A nanobody against a putative MobA-related protein

A glutamate that followed a pair of prolines in a surface loop was the most distinctive residue of this site, placing a negative charge right beside rigid, nonpolar rings. It belonged to the target, a putative MobA-related protein from Chloracidobacterium, and the binder was a nanobody of 112 residues. All structures and effects on binding described here were computed, and none was measured.

Target sequence: MSVAPGRFPSAAILLAGGAARRMGGRPKLLLSIDGESLLQRAIRLARAVQAAPILVVLGGHAESYRAHLADADSGPDVQLIDNPQWAEGLGASLRCGVAALPPNRPPEATFFVLAPDQPLVSVTQLHRLQDALRDHPEATAAACDYAGTPGVPVLFRYVWRHRLLEAHGDIGARRYLQEYRHEVTTLPFPEGACDIDTDEDYAAFLRR

Starting nanobody: EVQLVESGGGLVQAGGSLRLSCVASGITLNNNINAWYRQPPGNERDWVATIYRELTFYADSVKGRFTVSRDNAKNTLYLQMNSLEPEDTATYYCWDLKNRIWGQGTLVTVSS

Residues were numbered sequentially along each chain, without an antibody numbering scheme. At the start, the nanobody's framework met the target's N-terminal segment and the loop from Asn104 to Glu108. CDR2 reached target Val159 and Glu183, while CDR3 lay against target Arg134 and Arg157. Each mutant carried one swap in the nanobody and was compared with the reference, meaning the best design up to that point.

Mutant 1. Leucine in place of Asn34, in CDR1, was predicted to strengthen binding. Neither side chain kept up contact with the target, so the effect was probably indirect, perhaps a resettling of the loop around a nonpolar residue. The neighbouring Ile33 came to rest against target Pro107 and Val159, and the nanobody's Trp47 reached target Asn104, although its Phe57 and Arg100 gave up some packing. This mutant became the reference.

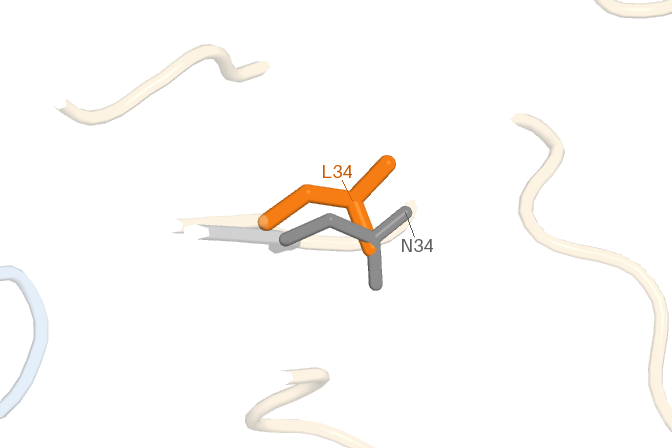
Leucine in place of Asn34, with the old side chain gray and the new one orange; target residues, blue in the close-ups, are too distant to be drawn here. In every panel, a dashed line is a polar contact in that particular model; the description keeps to bonds found in a majority of the models.

Mutant 2. With tyrosine in place of Arg53, in CDR2, the design ranked lower. The arginine had formed a salt bridge with target Glu183 and a hydrogen bond with His182, despite lying near the like charge of target Arg163. Tyrosine only grazed Glu183. Losing those polar interactions together apparently cost more than relief from the repulsion returned, and arginine stayed.

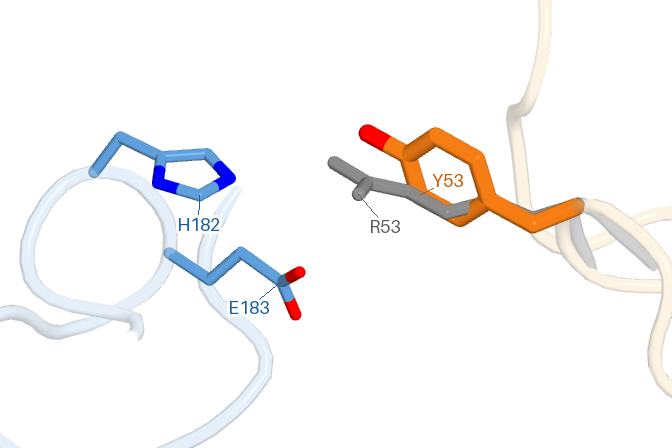
Tyrosine in place of Arg53, beside target His182 and Glu183.

Mutant 3. Histidine in place of Tyr52, also in CDR2, was predicted to diminish binding. Tyrosine had leaned on target Val159 and hydrogen-bonded to Glu183. Histidine preserved the first contact but lost the second, probably because its shorter side chain could not carry a donor as far as the carboxylate. The reference was unchanged.

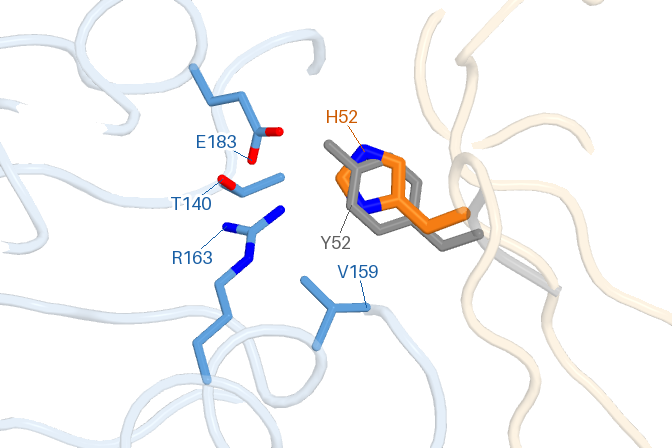
Histidine in place of Tyr52, with target Thr140, Val159, Arg163 and Glu183.

Mutant 4. Tyrosine in place of Ile33, in CDR1, ranked far lower. Isoleucine had sat against target Pro107 and Val159, and the ring extended this contact to Glu108, Thr140 and Arg157. Elsewhere, some contacts formed and others broke. A plausible reading was that the rigid ring crowded the space beside the target's charged groups, so that touching more residues did not mean fitting better. The swap was dropped.

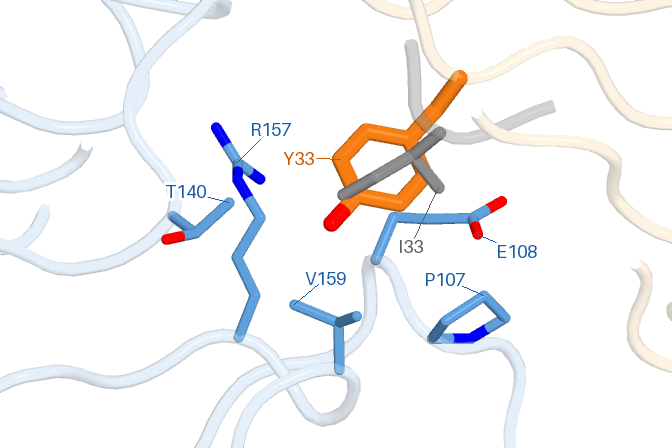
Tyrosine in place of Ile33, among target Pro107, Glu108, Thr140, Arg157 and Val159.

Mutant 5. Methionine in place of Ile33 was predicted to boost binding. It retained the contacts with target Pro107 and Val159 and added Glu108. Being slender and flexible, it could presumably reach farther than isoleucine without the bulk of tyrosine. The nanobody's Tyr52, Phe57 and Trp95 also gained packing, and its Arg53 no longer lay near target Arg163, though its Leu55 and Lys98 lost contacts. Met33 joined Leu34 in the reference.

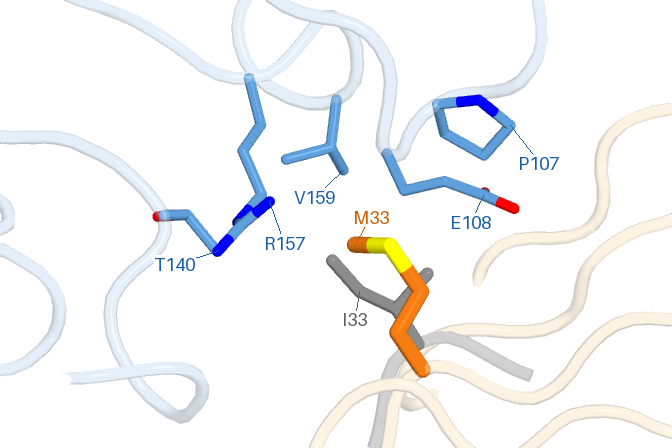
Methionine in place of Ile33, among target Pro107, Glu108, Thr140, Arg157 and Val159.

Mutant 6. The design with threonine in place of Ala35, in CDR1, ranked higher. Both residues merely brushed target Glu108, but the nanobody's Trp95 now formed a hydrogen bond to that glutamate. The modest extra volume may have helped position the indole or the carboxylate. Thr35 was carried forward into the reference.

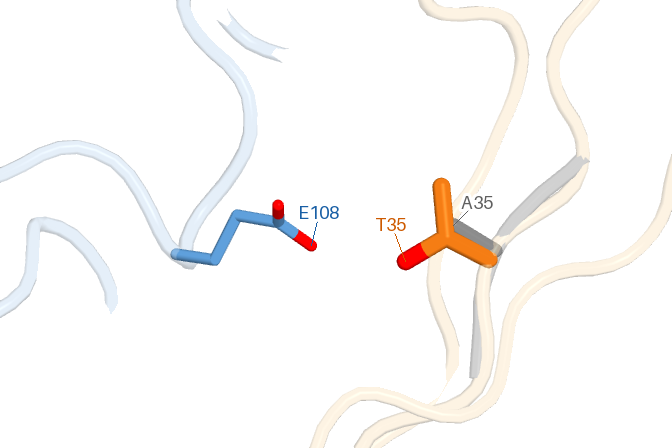
Threonine in place of Ala35, near target Glu108.

Mutant 7. Valine in place of Trp95, in CDR3, was predicted to weaken binding greatly. Tryptophan had covered target Ala4 and Pro5 while bonding to Glu108, a double role suited to a broad ring with an NH group. Valine could offer neither and only skimmed target Val3. The nanobody's Trp47 and Leu97 also lost contacts, suggesting that the disturbance spread. Tryptophan was retained.

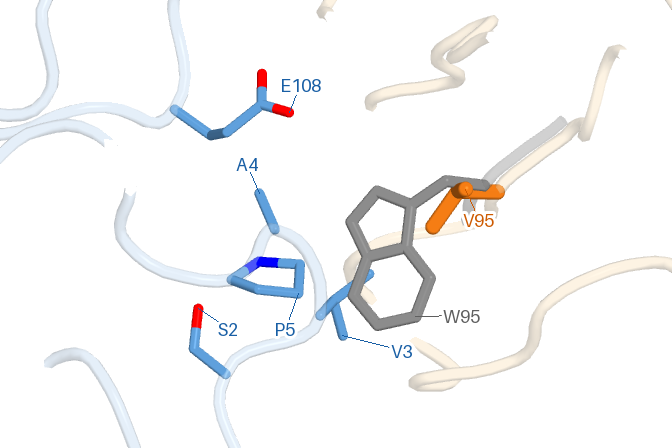
Valine in place of Trp95, with target Ser2, Val3, Ala4, Pro5 and Glu108.

Mutant 8. Asparagine in place of Leu97, in CDR3, also ranked far lower. Leucine had lain against target Arg157, whose long side chain offers nonpolar surface as well as charge. Asparagine exchanged this for a hydrogen bond to the backbone of target Pro137, and the bond from the nanobody's Trp95 to Glu108 disappeared. The new bond seemed poor compensation, since an amide must shed water to form one. Leucine stayed.

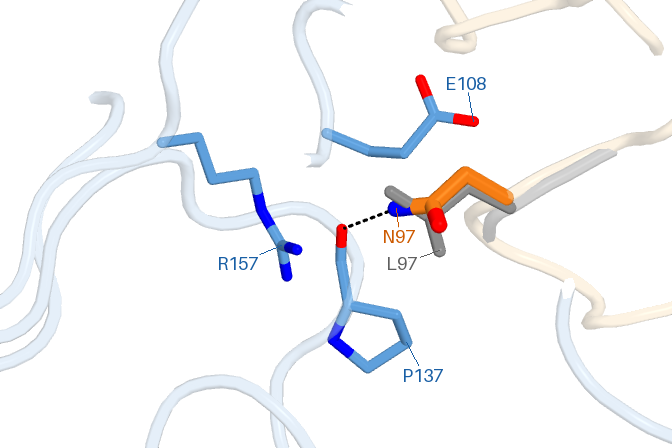
Asparagine in place of Leu97, with target Glu108, Pro137 and Arg157.

Mutant 9. Methionine in place of Arg53 left predicted binding about the same. The salt bridge to target Glu183 gave way to a glancing contact, while the nanobody's Trp95 and Trp102 gained contacts at the target's N-terminus. Either those gains offset the loss, or the bridge had contributed little. With no clear advantage, the swap was not adopted.

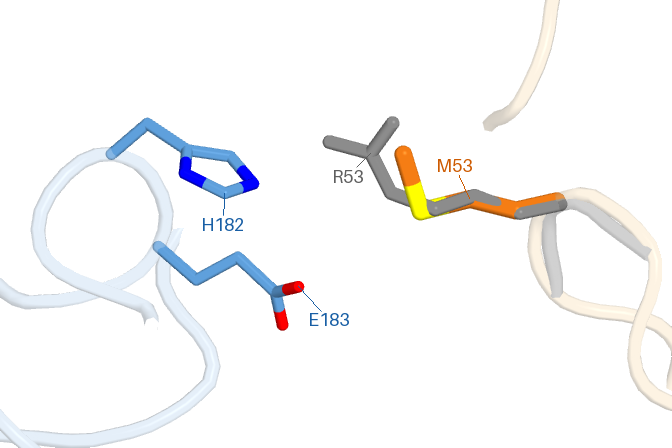
Methionine in place of Arg53, beside target His182 and Glu183.

Mutant 10. A large drop in rank came with asparagine in place of Tyr52. In this reference, tyrosine lay against target Thr140, Val159 and Glu183 and hydrogen-bonded to the glutamate. Asparagine held only Val159, and a renewed contact between the nanobody's Leu55 and target His162 did not make up the difference. As with histidine, being polar seemed insufficient without the reach, so tyrosine remained.

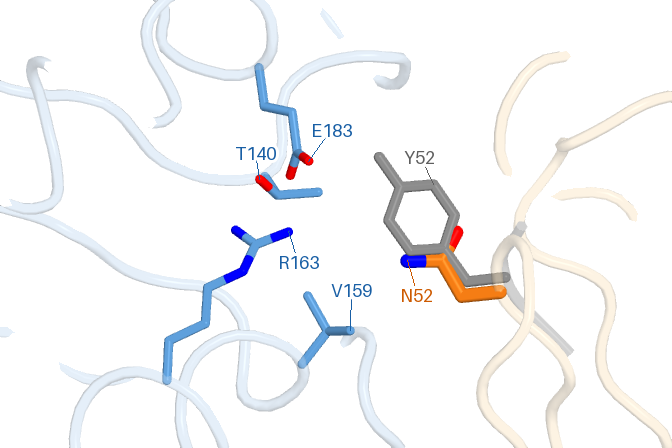
Asparagine in place of Tyr52, with target Thr140, Val159, Arg163 and Glu183.

Mutant 11. Histidine in place of Thr35 was predicted to weaken binding. Where threonine had hardly met target Glu108, histidine pressed against it and formed a hydrogen bond, and the nanobody's Leu97 reached it too. These gains did not explain the result. Possibly the ring was too large for a position where alanine and threonine had fitted. Threonine was kept.

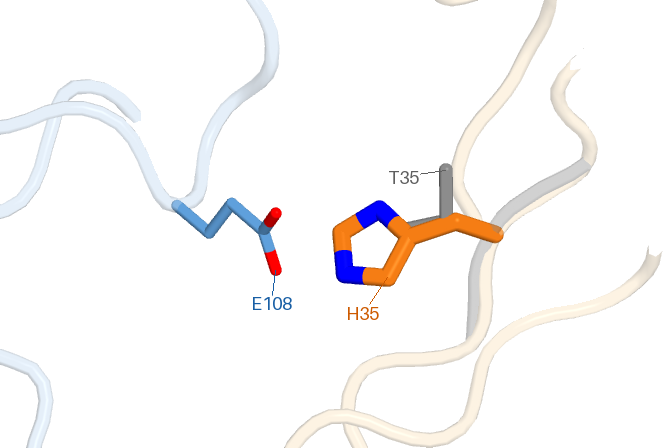
Histidine in place of Thr35, near target Glu108.

Mutant 12. Aspartate in place of Tyr52 was predicted to diminish binding sharply. Tyrosine's packing and its hydrogen bond to target Glu183 were lost, leaving a faint contact with Val159. Aspartate was short and also brought a negative charge toward the glutamate, although asparagine's similar outcome suggested that lost size alone could account for much of the drop. The reference stood.

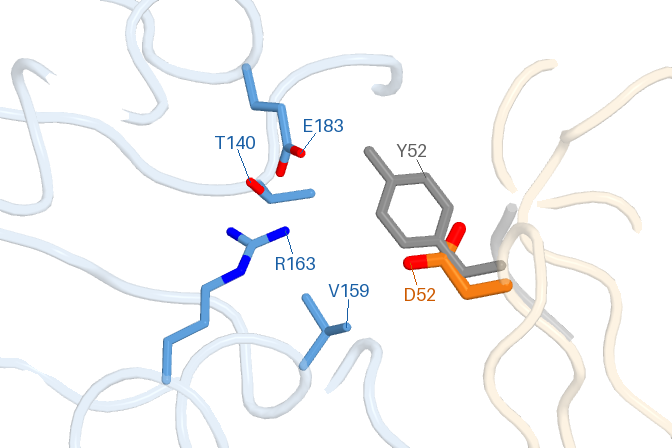
Aspartate in place of Tyr52, with target Thr140, Val159, Arg163 and Glu183.

Mutant 13. With leucine in place of Asn99, in CDR3, the design ranked lower. Neither residue had a lasting contact with the target. The salt bridge from the nanobody's Arg53 to target Glu183 was lost, but mutant 9 had tolerated such a loss, so the contacts gave no clear explanation. Asparagine may have suited the loop's shape better, and it stayed.

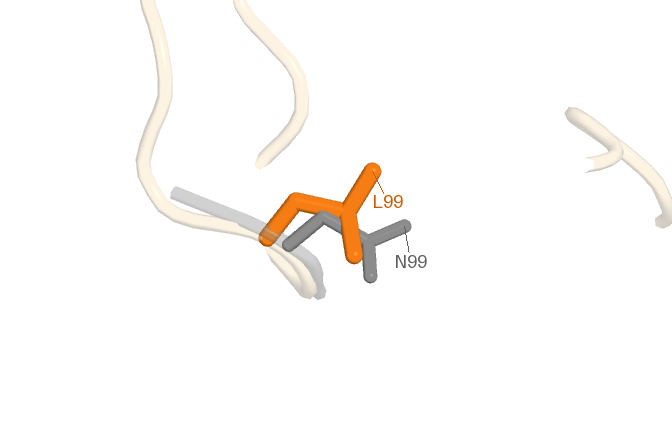
Leucine in place of Asn99, with no target residue near enough to be drawn.

Mutant 14. Weaker binding was predicted for serine in place of Arg100, in CDR3. Arginine had rested against target Arg134 and hydrogen-bonded to its backbone, showing that residues of like charge could still make useful contact. Serine, presumably too short, did not engage the target, and the bond between the nanobody's Trp95 and target Glu108 was lost as well. Arginine was retained.

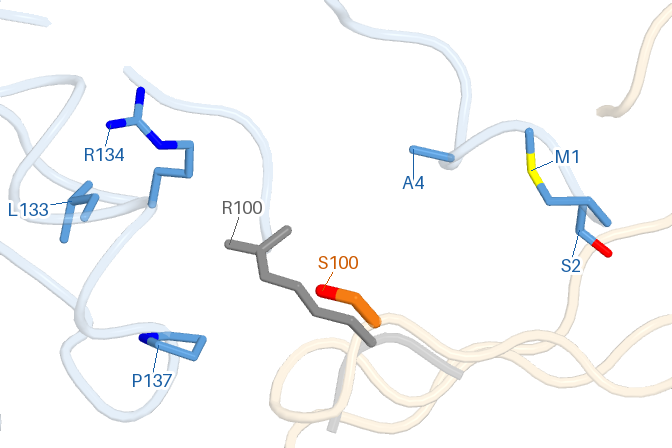
Serine in place of Arg100, with target Leu133, Arg134, Pro137 and nearby N-terminal residues.

Mutant 15. Isoleucine in place of Met33, a return to the starting residue, ranked far lower. Methionine's packing against target Pro107, Glu108 and Val159 was replaced by marginal contacts with Glu108, Thr140 and Arg157. Isoleucine had reached Pro107 and Val159 before Thr35 was introduced, so its branched shape may have fitted less well in the altered surroundings. Methionine stayed.

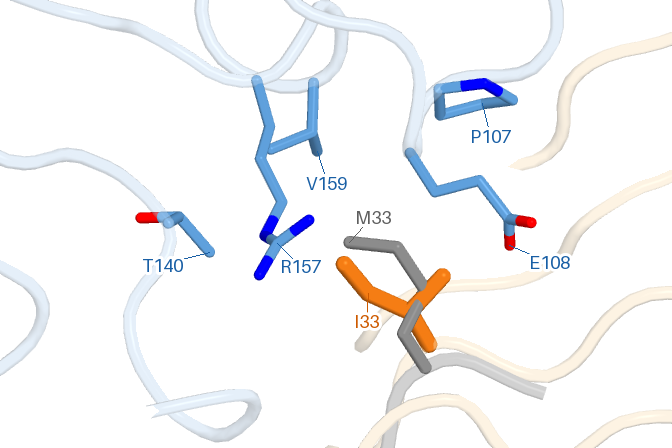
Isoleucine in place of Met33, among target Pro107, Glu108, Thr140, Arg157 and Val159.

Mutant 16. Tyrosine in place of Arg53, tried again on the newer reference, ranked about level with it. The salt bridge to target Glu183 vanished and tyrosine stayed clear of the target, while the nanobody's Trp95 gained contact with target Val3. Unlike in mutant 2, arginine had no hydrogen bond to target His182 to lose, which might explain the milder outcome. The swap was not taken up.

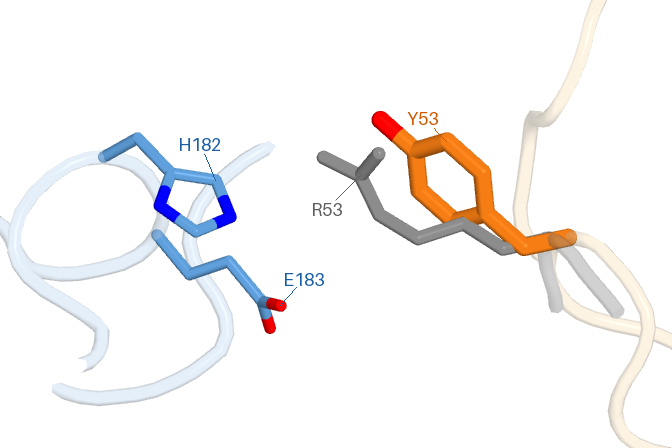
Tyrosine in place of Arg53 on the newer reference, with target His182 and Glu183.

Mutant 17. Valine in place of Leu97 was predicted to diminish binding. The shorter side chain left target Arg157 and settled against Glu108 instead. It did less harm than asparagine had, which suggested that nonpolar character helped here but that leucine's length was needed to reach the arginine. Leucine was kept.

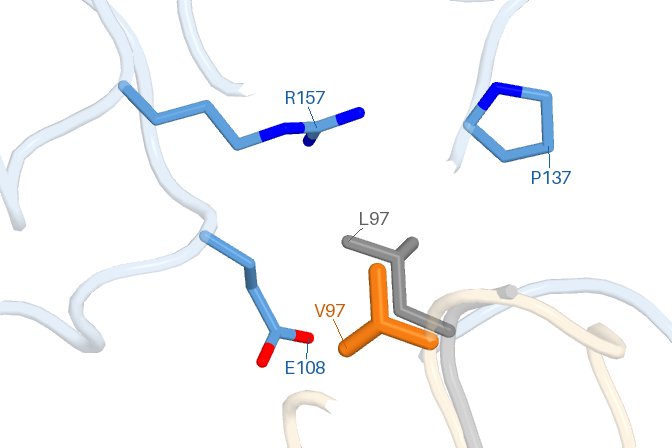
Valine in place of Leu97, with target Glu108, Pro137 and Arg157.

The best design overall was mutant 6, which combined Met33, Leu34 and Thr35, all in CDR1. It ranked far higher than the starting nanobody, and its interface was predicted with confidence.

Final nanobody: EVQLVESGGGLVQAGGSLRLSCVASGITLNNNMLTWYRQPPGNERDWVATIYRELTFYADSVKGRFTVSRDNAKNTLYLQMNSLEPEDTATYYCWDLKNRIWGQGTLVTVSS

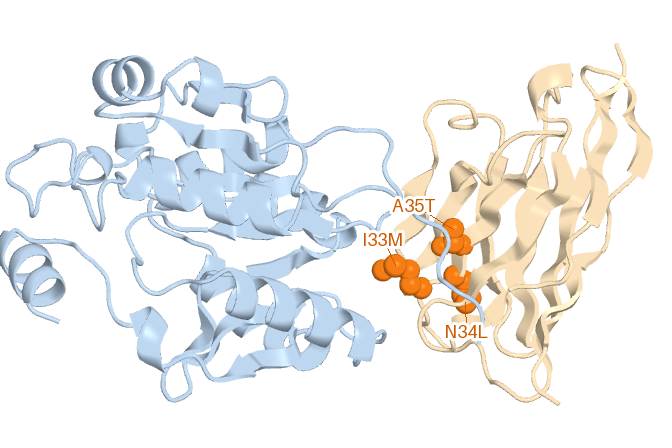
The whole final complex, with the target pale blue, the nanobody pale orange and the side chains that differ from the start as orange spheres.

The predictions favored a binder that covered the target's prolines and Val159 with nonpolar surface while offering hydrogen bonds to Glu108 and Glu183. On the nanobody, that meant tryptophan at 95 to span target Pro5 and Glu108, and tyrosine at 52 to span target Val159 and Glu183. It also meant flexible methionine at 33 against target Pro107, leucine at 97 against target Arg157, and arginine at 100 reaching the backbone of target Arg134. The nanobody's Tyr37, Trp47, Phe57 and Trp102 supplied further aromatic surface, though they were never varied.

Leucine at nanobody position 34, threonine at 35 and asparagine at 99 were favored for apparently indirect reasons, while position 53 tolerated methionine or tyrosine in the final setting. The predictions argued against shorter side chains at 52, 95, 97 and 100, against rings at 33 and 35, and against trading well-fitted nonpolar packing for a new hydrogen bond.